# Designing an Antibody Against a Helical Patch on an AlpA Family Protein

Some protein surfaces offer a binder a deep pocket. This one offers the outer face of helices, where small alanines sit beside one large tryptophan, with acidic, basic and polar side chains scattered around them. An antibody has to cover the greasy part snugly while giving each nearby charge a suitable partner. Too little bulk leaves gaps, too much may not fit, and a misplaced charge can be costly.

The target is an AlpA family phage regulatory protein from Sphaerotilus. The binder is an antibody Fv, with a heavy chain (H:) and a light chain (L:). Every structure and binding outcome here is a computer prediction, not a measurement, and any of them could be wrong.

Target sequence: MVSNTHPQATATPAPAEAKPDRLIRLAEVETLTGLKKSSLYNLLRAGKFVKPVRLSSRCTAWSYAAVQAWIQARITEAEAQQ

Starting binder: VH: EVQLQQSGPELVKPGASVKMSCKASGYMFLVHPMHWVKQKPGQGLEWIGYIRPLLDETKYNEKFKGKATLTSDKSSSTAYMELSSLTSEDSAVYYCARGLAFDYWGQGTLVTVSA VL: DIVMTQSPATLSVTPGDRVSLSCRASQSVGKKLHWYRQKSHESPRLLIKYATRLDSGIPSRFSGSGSGSDFTLSINSVEPEDVGVYYCQNTNSEPYTFGSGTKLEIK

Binder residues are numbered sequentially along each chain, not by an antibody numbering scheme. The patch combines target helix residues such as Ala66, Ala69, Trp70, Arg74, Glu77 and Ala80 with a loop running from Gly47 to Val50. The starting design has no confidently predicted pose, so early comparisons have little structure behind them. Each round makes one edit to the parent, the best design so far.

## 1. H:Tyr27→Gln

Can you tell me whether H:Tyr27→Gln, in the first heavy-chain loop (CDR-H1), improves or worsens binding to the target?

Result: It is predicted to worsen it, so the starting design stays the parent. The edit swaps a large aromatic ring for a smaller, polar amide. Neither version has a pose reliable enough to show what residue 27 touches, so the contacts cannot explain the loss. Tyr27 may matter for the shape of its own loop rather than for touching the target, but that is only a guess.

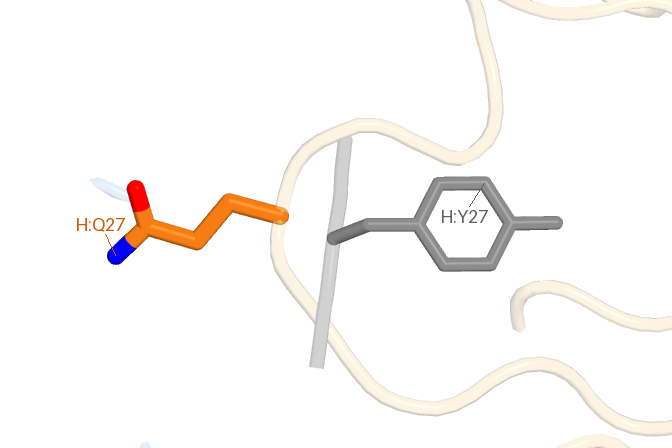
H:Tyr27→Gln, with the old side chain in gray, the new one in orange and the old binder laid onto the new pose; no target residue, which would be blue, is close enough to be drawn. Each close-up shows one of several predicted models, with close polar atoms joined by dashes; a bond that most other predictions lack is treated as absent in the text.

## 2. H:Tyr104→Leu

I'd be thankful to know whether H:Tyr104→Leu, at the end of CDR-H3, loses or gains affinity relative to the parent.

Result: Neither, by prediction; the two come out about the same, and the parent is unchanged. Leucine keeps some greasy bulk but gives up the aromatic ring and its hydroxyl. With no dependable pose before or after, there is no contact to credit or blame. The modest reading is that the tyrosine does not seem essential here.

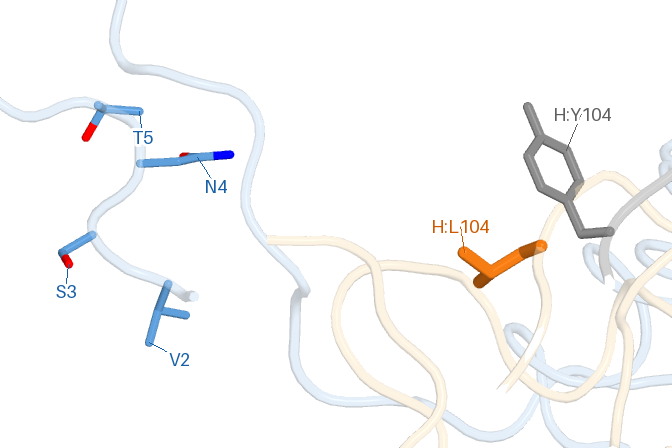
H:Tyr104→Leu, drawn with target residues Val2, Ser3, Asn4 and Thr5.

## 3. H:Arg52→Lys

Before H:Arg52→Lys goes on the order sheet: does this CDR-H2 edit hurt binding to the target?

Result: No, it is predicted to help, and the edited design becomes the new parent. Both side chains are positively charged, so this is a change of shape more than of charge. The arginine had no trustworthy pose, while the lysine is modelled in a salt bridge with the target's Glu77. Opposite charges suit each other, and the slimmer lysine may settle beside that glutamate more easily, though the missing earlier pose prevents a direct comparison.

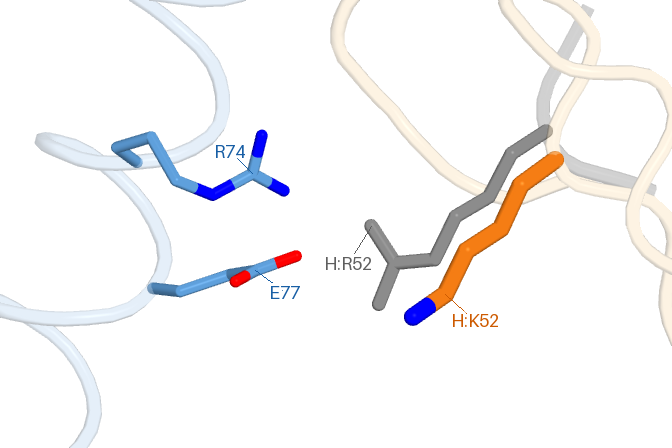
H:Arg52→Lys, drawn with target residues Arg74 and Glu77.

## 4. H:Leu54→Phe

Suppose H:Leu54→Phe were introduced into CDR-H2 of the new parent. What would happen to its binding?

Result: It would probably weaken by a large margin, so the parent stays. Leu54 rests against the target's Ala66, Ala69 and Trp70, a greasy side chain on a greasy surface. Phenylalanine is greasy too, but the model no longer settles on a confident arrangement. Since polarity barely changes, the likelier problem is the size and shape of the ring.

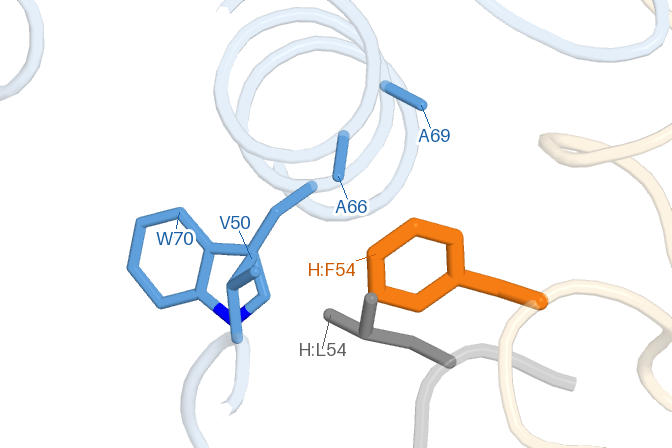
H:Leu54→Phe, drawn with target residues Val50, Ala66, Ala69 and Trp70.

## 5. H:His32→Thr

Classify the effect of H:His32→Thr, in CDR-H1, on binding to the target: increased, decreased or unchanged?

Result: Decreased, and by a large margin according to the prediction; the parent is kept. That is surprising, because His32 only grazes the target's Thr76. The smaller threonine leaves no confident pose to inspect. So slight a contact does not account for so large a loss. The histidine may help hold its loop in shape, but nothing here shows that.

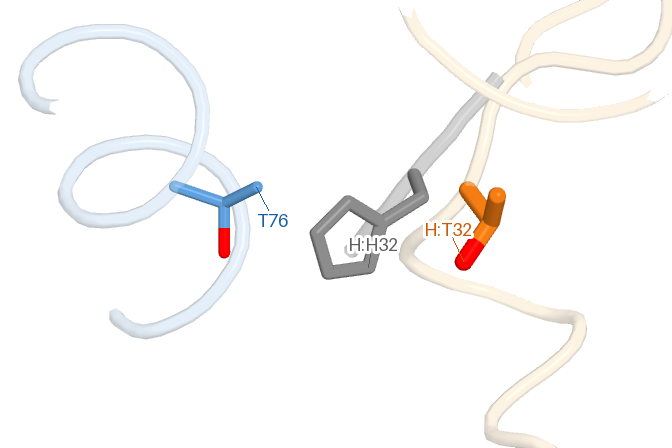
H:His32→Thr, drawn with target residue Thr76.

## 6. H:Leu54→Asp

Can you tell me whether H:Leu54→Asp improves or worsens binding?

Result: It is predicted to worsen it, and the parent carries on. The leucine lies against Ala66, Ala69 and Trp70 of the target. Aspartate is shorter and negatively charged, and its design has no confident pose. The plainest inference is that a charged group is a poor replacement where the neighbors are mostly nonpolar.

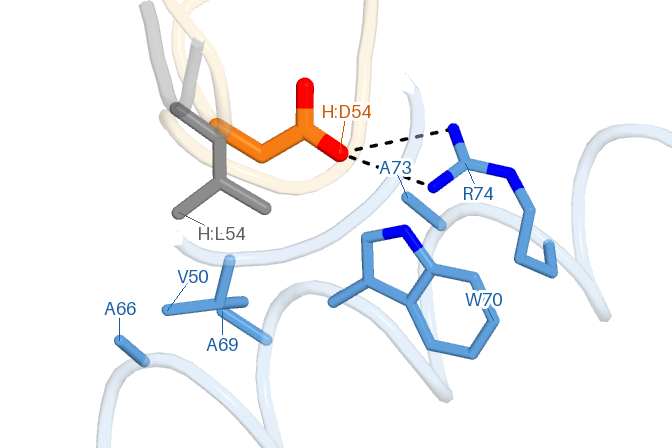
H:Leu54→Asp, drawn with target residues Val50, Ala66, Ala69, Trp70, Ala73 and Arg74.

## 7. H:Met28→Thr

Does the H:Met28→Thr variant, changed in CDR-H1, lose or gain affinity relative to the parent?

Result: Neither gain nor loss is predicted, and the parent stays in place. Met28 has no steady contact with the target, and Thr28 does little more than brush Glu17. The binder shifts as a whole: H:Leu100 now rests on Thr76, while L:Arg53 loses a hydrogen bond to the backbone of Gln82. These changes may roughly offset each other, and residue 28 itself appears to have little at stake.

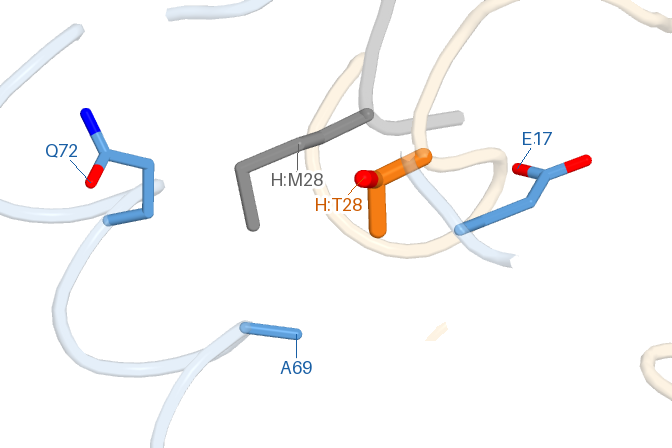
H:Met28→Thr, drawn with target residues Glu17, Ala69 and Gln72.

## 8. H:Leu100→Trp

Before ordering H:Leu100→Trp, in CDR-H3: does it hurt binding to the target?

Result: No, it is predicted to help, and by a large margin; this design becomes the parent. Leu100 leans on Glu77 alone, whereas Trp100 spreads across Thr76, Glu77 and Ala80. The pose also shifts. L:Lys32 gains contact with Gln81, including a hydrogen bond to its backbone, while H:Val31 leaves Ala73, H:Leu54 leaves Ala66 and L:Arg53 loses its bond to the backbone of Gln82. The gain despite those losses suggests that the broad aromatic side chain fills this helix face better.

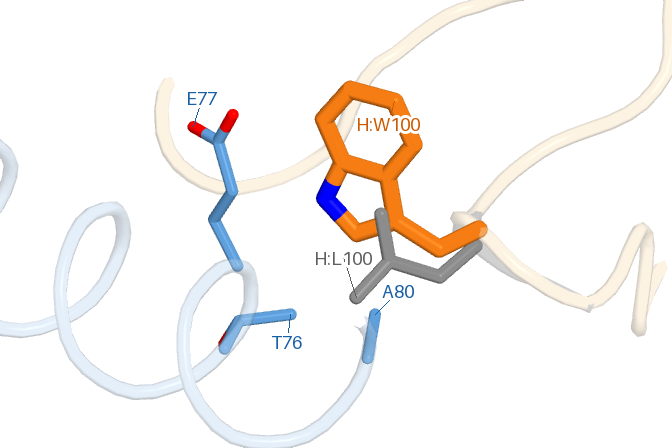
H:Leu100→Trp, with the old binder laid onto the new pose, drawn with target residues Thr76, Glu77 and Ala80.

## 9. H:Trp100→Glu

Suppose H:Trp100→Glu were introduced into this parent. What would happen to its binding?

Result: It would probably weaken greatly, so Trp100 stays. The tryptophan covers Thr76, Glu77 and Ala80; with glutamate there, the model offers no confident pose. Glutamate is smaller and negatively charged, and the target has its own negative charge at Glu77. Lost coverage and like-charge repulsion are both reasonable suspects.

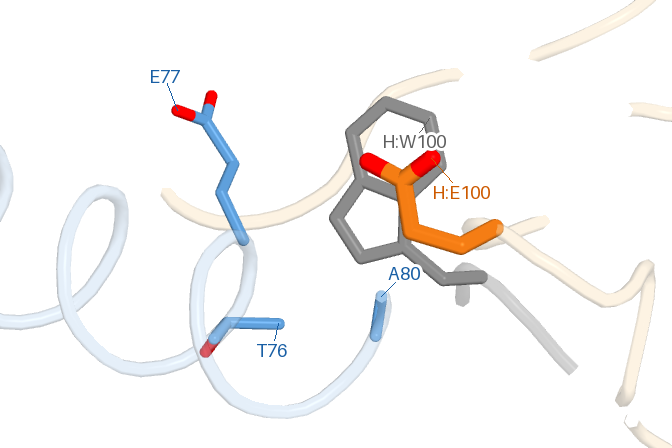
H:Trp100→Glu, drawn with target residues Thr76, Glu77 and Ala80.

## 10. H:Leu55→Phe

How would you classify the effect of H:Leu55→Phe, in CDR-H2, on binding: increased, decreased or unchanged?

Result: Decreased, by prediction, and the parent holds. Leu55 sits against Lys48 and Phe49 in the target's loop. Phe55 keeps both and adds Trp70, yet the pose shifts and L:Lys32 loses its hydrogen bond to Gln81. The extra bulk may gain local contact at the expense of the wider fit.

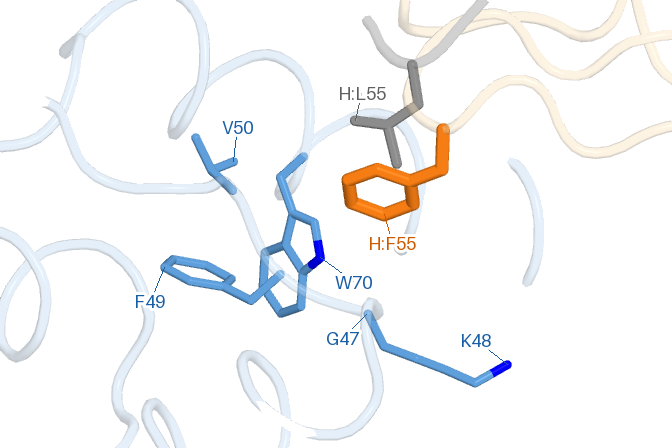
H:Leu55→Phe, drawn with target residues Gly47, Lys48, Phe49, Val50 and Trp70.

## 11. L:Tyr50→Lys

Can you tell me whether L:Tyr50→Lys, in the light chain's CDR-L2, improves or worsens binding?

Result: It is predicted to improve it, and the edited design becomes the parent. Tyr50 rests on Ala80. Lys50 keeps that contact, and its side chain adds hydrogen bonds to the backbone of Glu79 and Gln82. A long, flexible, positively charged side chain seems well suited to this polar stretch near the end of the target, where it can lie on an alanine and still reach backbone groups.

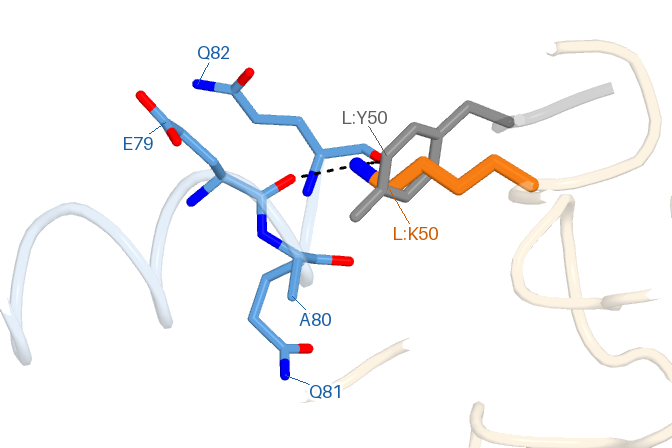
L:Tyr50→Lys, drawn with target residues Glu79, Ala80, Gln81 and Gln82.

## 12. H:Val31→Met

I'd be glad to know whether H:Val31→Met, in CDR-H1, loses or gains affinity relative to the parent.

Result: It is predicted to lose affinity, so valine remains. Both side chains rest on the target's Ala69 and Gln72, and the list of neighbors does not explain the drop. Methionine is longer and more flexible than the compact valine, so it may pay more to be held still, or fit less neatly.

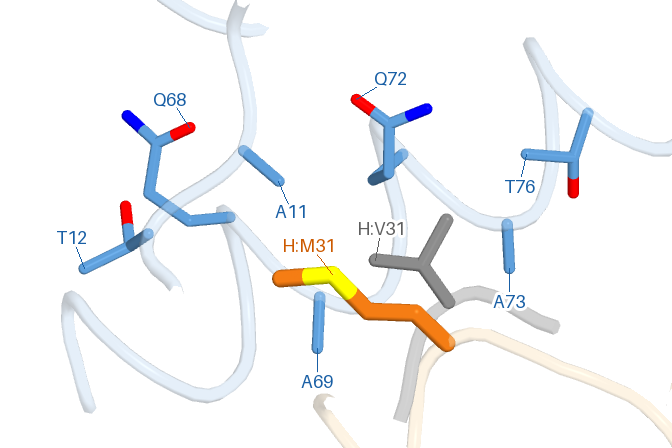
H:Val31→Met, drawn with target residues Ala11, Thr12, Gln68, Ala69, Gln72, Ala73 and Thr76.

## 13. H:Leu54→Phe, in the newer parent

The same edit was tried in round 4, before Trp100 and L:Lys50 were in place. Does H:Leu54→Phe hurt binding in this parent?

Result: Yes, binding is again predicted to suffer badly, and the parent is kept. This time there is a pose to examine. Leu54 touches Ala69 and Trp70; Phe54 touches those plus Val50 and Ala66. More contact accompanies a much poorer prediction, which hints that the ring is crowded rather than comfortable.

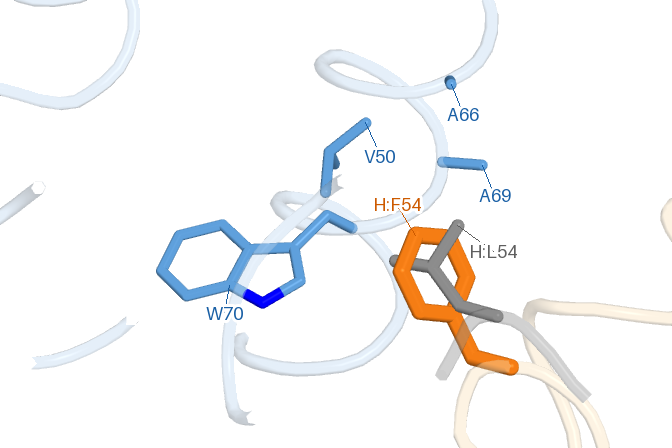
H:Leu54→Phe in the newer parent, drawn with target residues Val50, Ala66, Ala69 and Trp70.

## 14. H:Leu54→Ile

Suppose H:Leu54→Ile were introduced instead. What would happen to binding?

Result: Probably little change at all, and the parent stays. Isoleucine has the same greasy character and nearly the same bulk as leucine. It holds Ala69 and Trp70 and adds Val50. The pose shifts: H:Leu30 picks up Ala69 as H:Val31 lets go of it, and H:Lys52 moves away from the like-charged Arg74. The similar outcome fits a position that accepts a medium-sized, branched, nonpolar side chain.

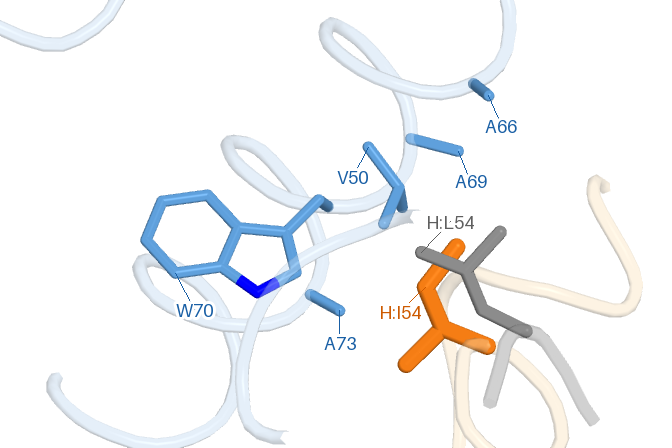
H:Leu54→Ile, drawn with target residues Val50, Ala66, Ala69, Trp70 and Ala73.

## 15. H:Leu55→Tyr

Classify the effect of H:Leu55→Tyr on binding to the target: increased, decreased or unchanged?

Result: Decreased, with a large predicted loss, so Leu55 stays. Leucine touches Lys48 and Phe49, but tyrosine keeps only Lys48. The pose moves, and H:Leu30 gains contact with Ala69, which evidently does not compensate. As with phenylalanine here, a bulky ring seems to suit this spot poorly.

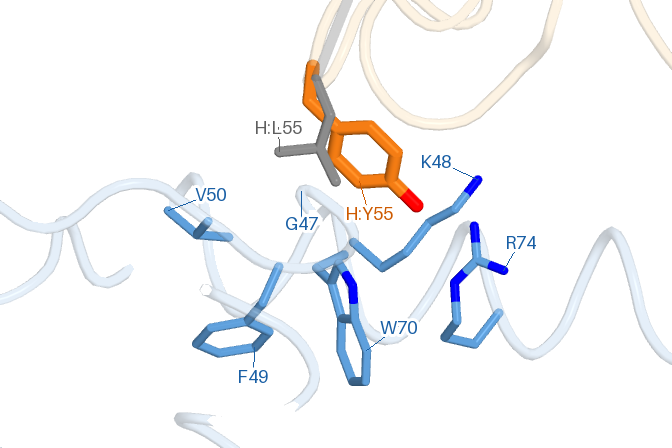
H:Leu55→Tyr, drawn with target residues Gly47, Lys48, Phe49, Val50, Trp70 and Arg74.

## 16. H:Trp100→Asn

Can you tell me whether H:Trp100→Asn improves or worsens binding?

Result: It is predicted to worsen it greatly, and the parent stands. Trp100 spans Thr76, Glu77 and Ala80, while the small, polar asparagine reaches only Ala80. On the light chain, Lys50 gains contact with Gln82, and Arg53 regains a hydrogen bond to that residue's backbone. Those gains do not rescue the design. Asparagine carries no charge, so lost size and greasy surface are enough to suspect here.

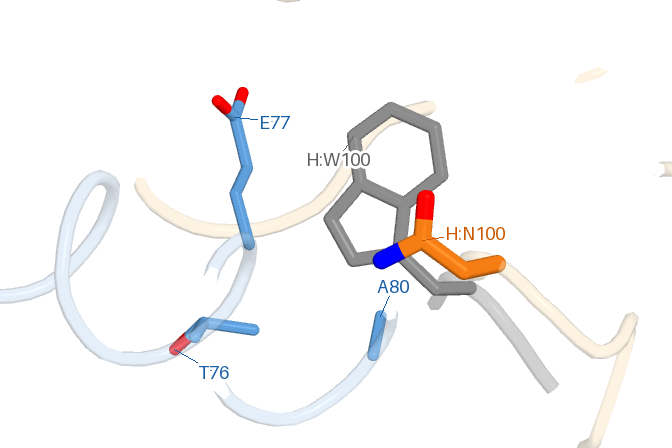
H:Trp100→Asn, drawn with target residues Thr76, Glu77 and Ala80.

## The best design

The best design is the parent from round 11, carrying H:Arg52→Lys, H:Leu100→Trp and L:Tyr50→Lys. It is predicted to bind far better than the start, and its modelled interface is now confident.

Final binder: VH: EVQLQQSGPELVKPGASVKMSCKASGYMFLVHPMHWVKQKPGQGLEWIGYIKPLLDETKYNEKFKGKATLTSDKSSSTAYMELSSLTSEDSAVYYCARGWAFDYWGQGTLVTVSA VL: DIVMTQSPATLSVTPGDRVSLSCRASQSVGKKLHWYRQKSHESPRLLIKKATRLDSGIPSRFSGSGSGSDFTLSINSVEPEDVGVYYCQNTNSEPYTFGSGTKLEIK

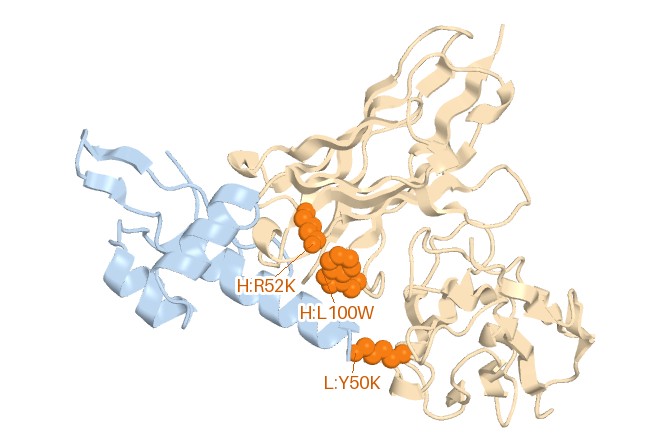
The whole final complex, with the target in pale blue, the binder in pale orange and the side chains that differ from the start shown as orange spheres.

## What this target wants from a binder

The predictions favor a large aromatic side chain at H:100, lying across Thr76, Glu77 and Ala80. Tryptophan beats leucine, glutamate and asparagine there; other aromatics remain untried.

In CDR-H2, they favor medium-sized nonpolar side chains. At H:54, beside Ala69 and Trp70, leucine and isoleucine look equivalent, while phenylalanine and aspartate do worse. At H:55, against Lys48 and Phe49, leucine outperforms both aromatic rings tried. More contact is not always better contact.

Charge needs careful placement. Lysine is favored over arginine at H:52, where it pairs with Glu77 despite sitting near the like-charged Arg74. Lysine is also favored over tyrosine at L:50, where it reaches the backbone near the target's end. H:Glu57 forms a modelled salt bridge with Lys48, and L:Lys32 bonds with Gln81; neither was varied, so keeping them is sensible but untested.

In CDR-H1, the predictions favor keeping Val31, which rests on Ala69 and Gln72, as well as Tyr27 and His32, whose roles the contacts leave unclear. H:28 and H:104 look more tolerant, though each was tried with only one replacement, in an earlier parent.

The main things to avoid are oversized rings in the CDR-H2 pocket, a negative charge against the alanine and tryptophan surface, and anything small or polar in place of Trp100.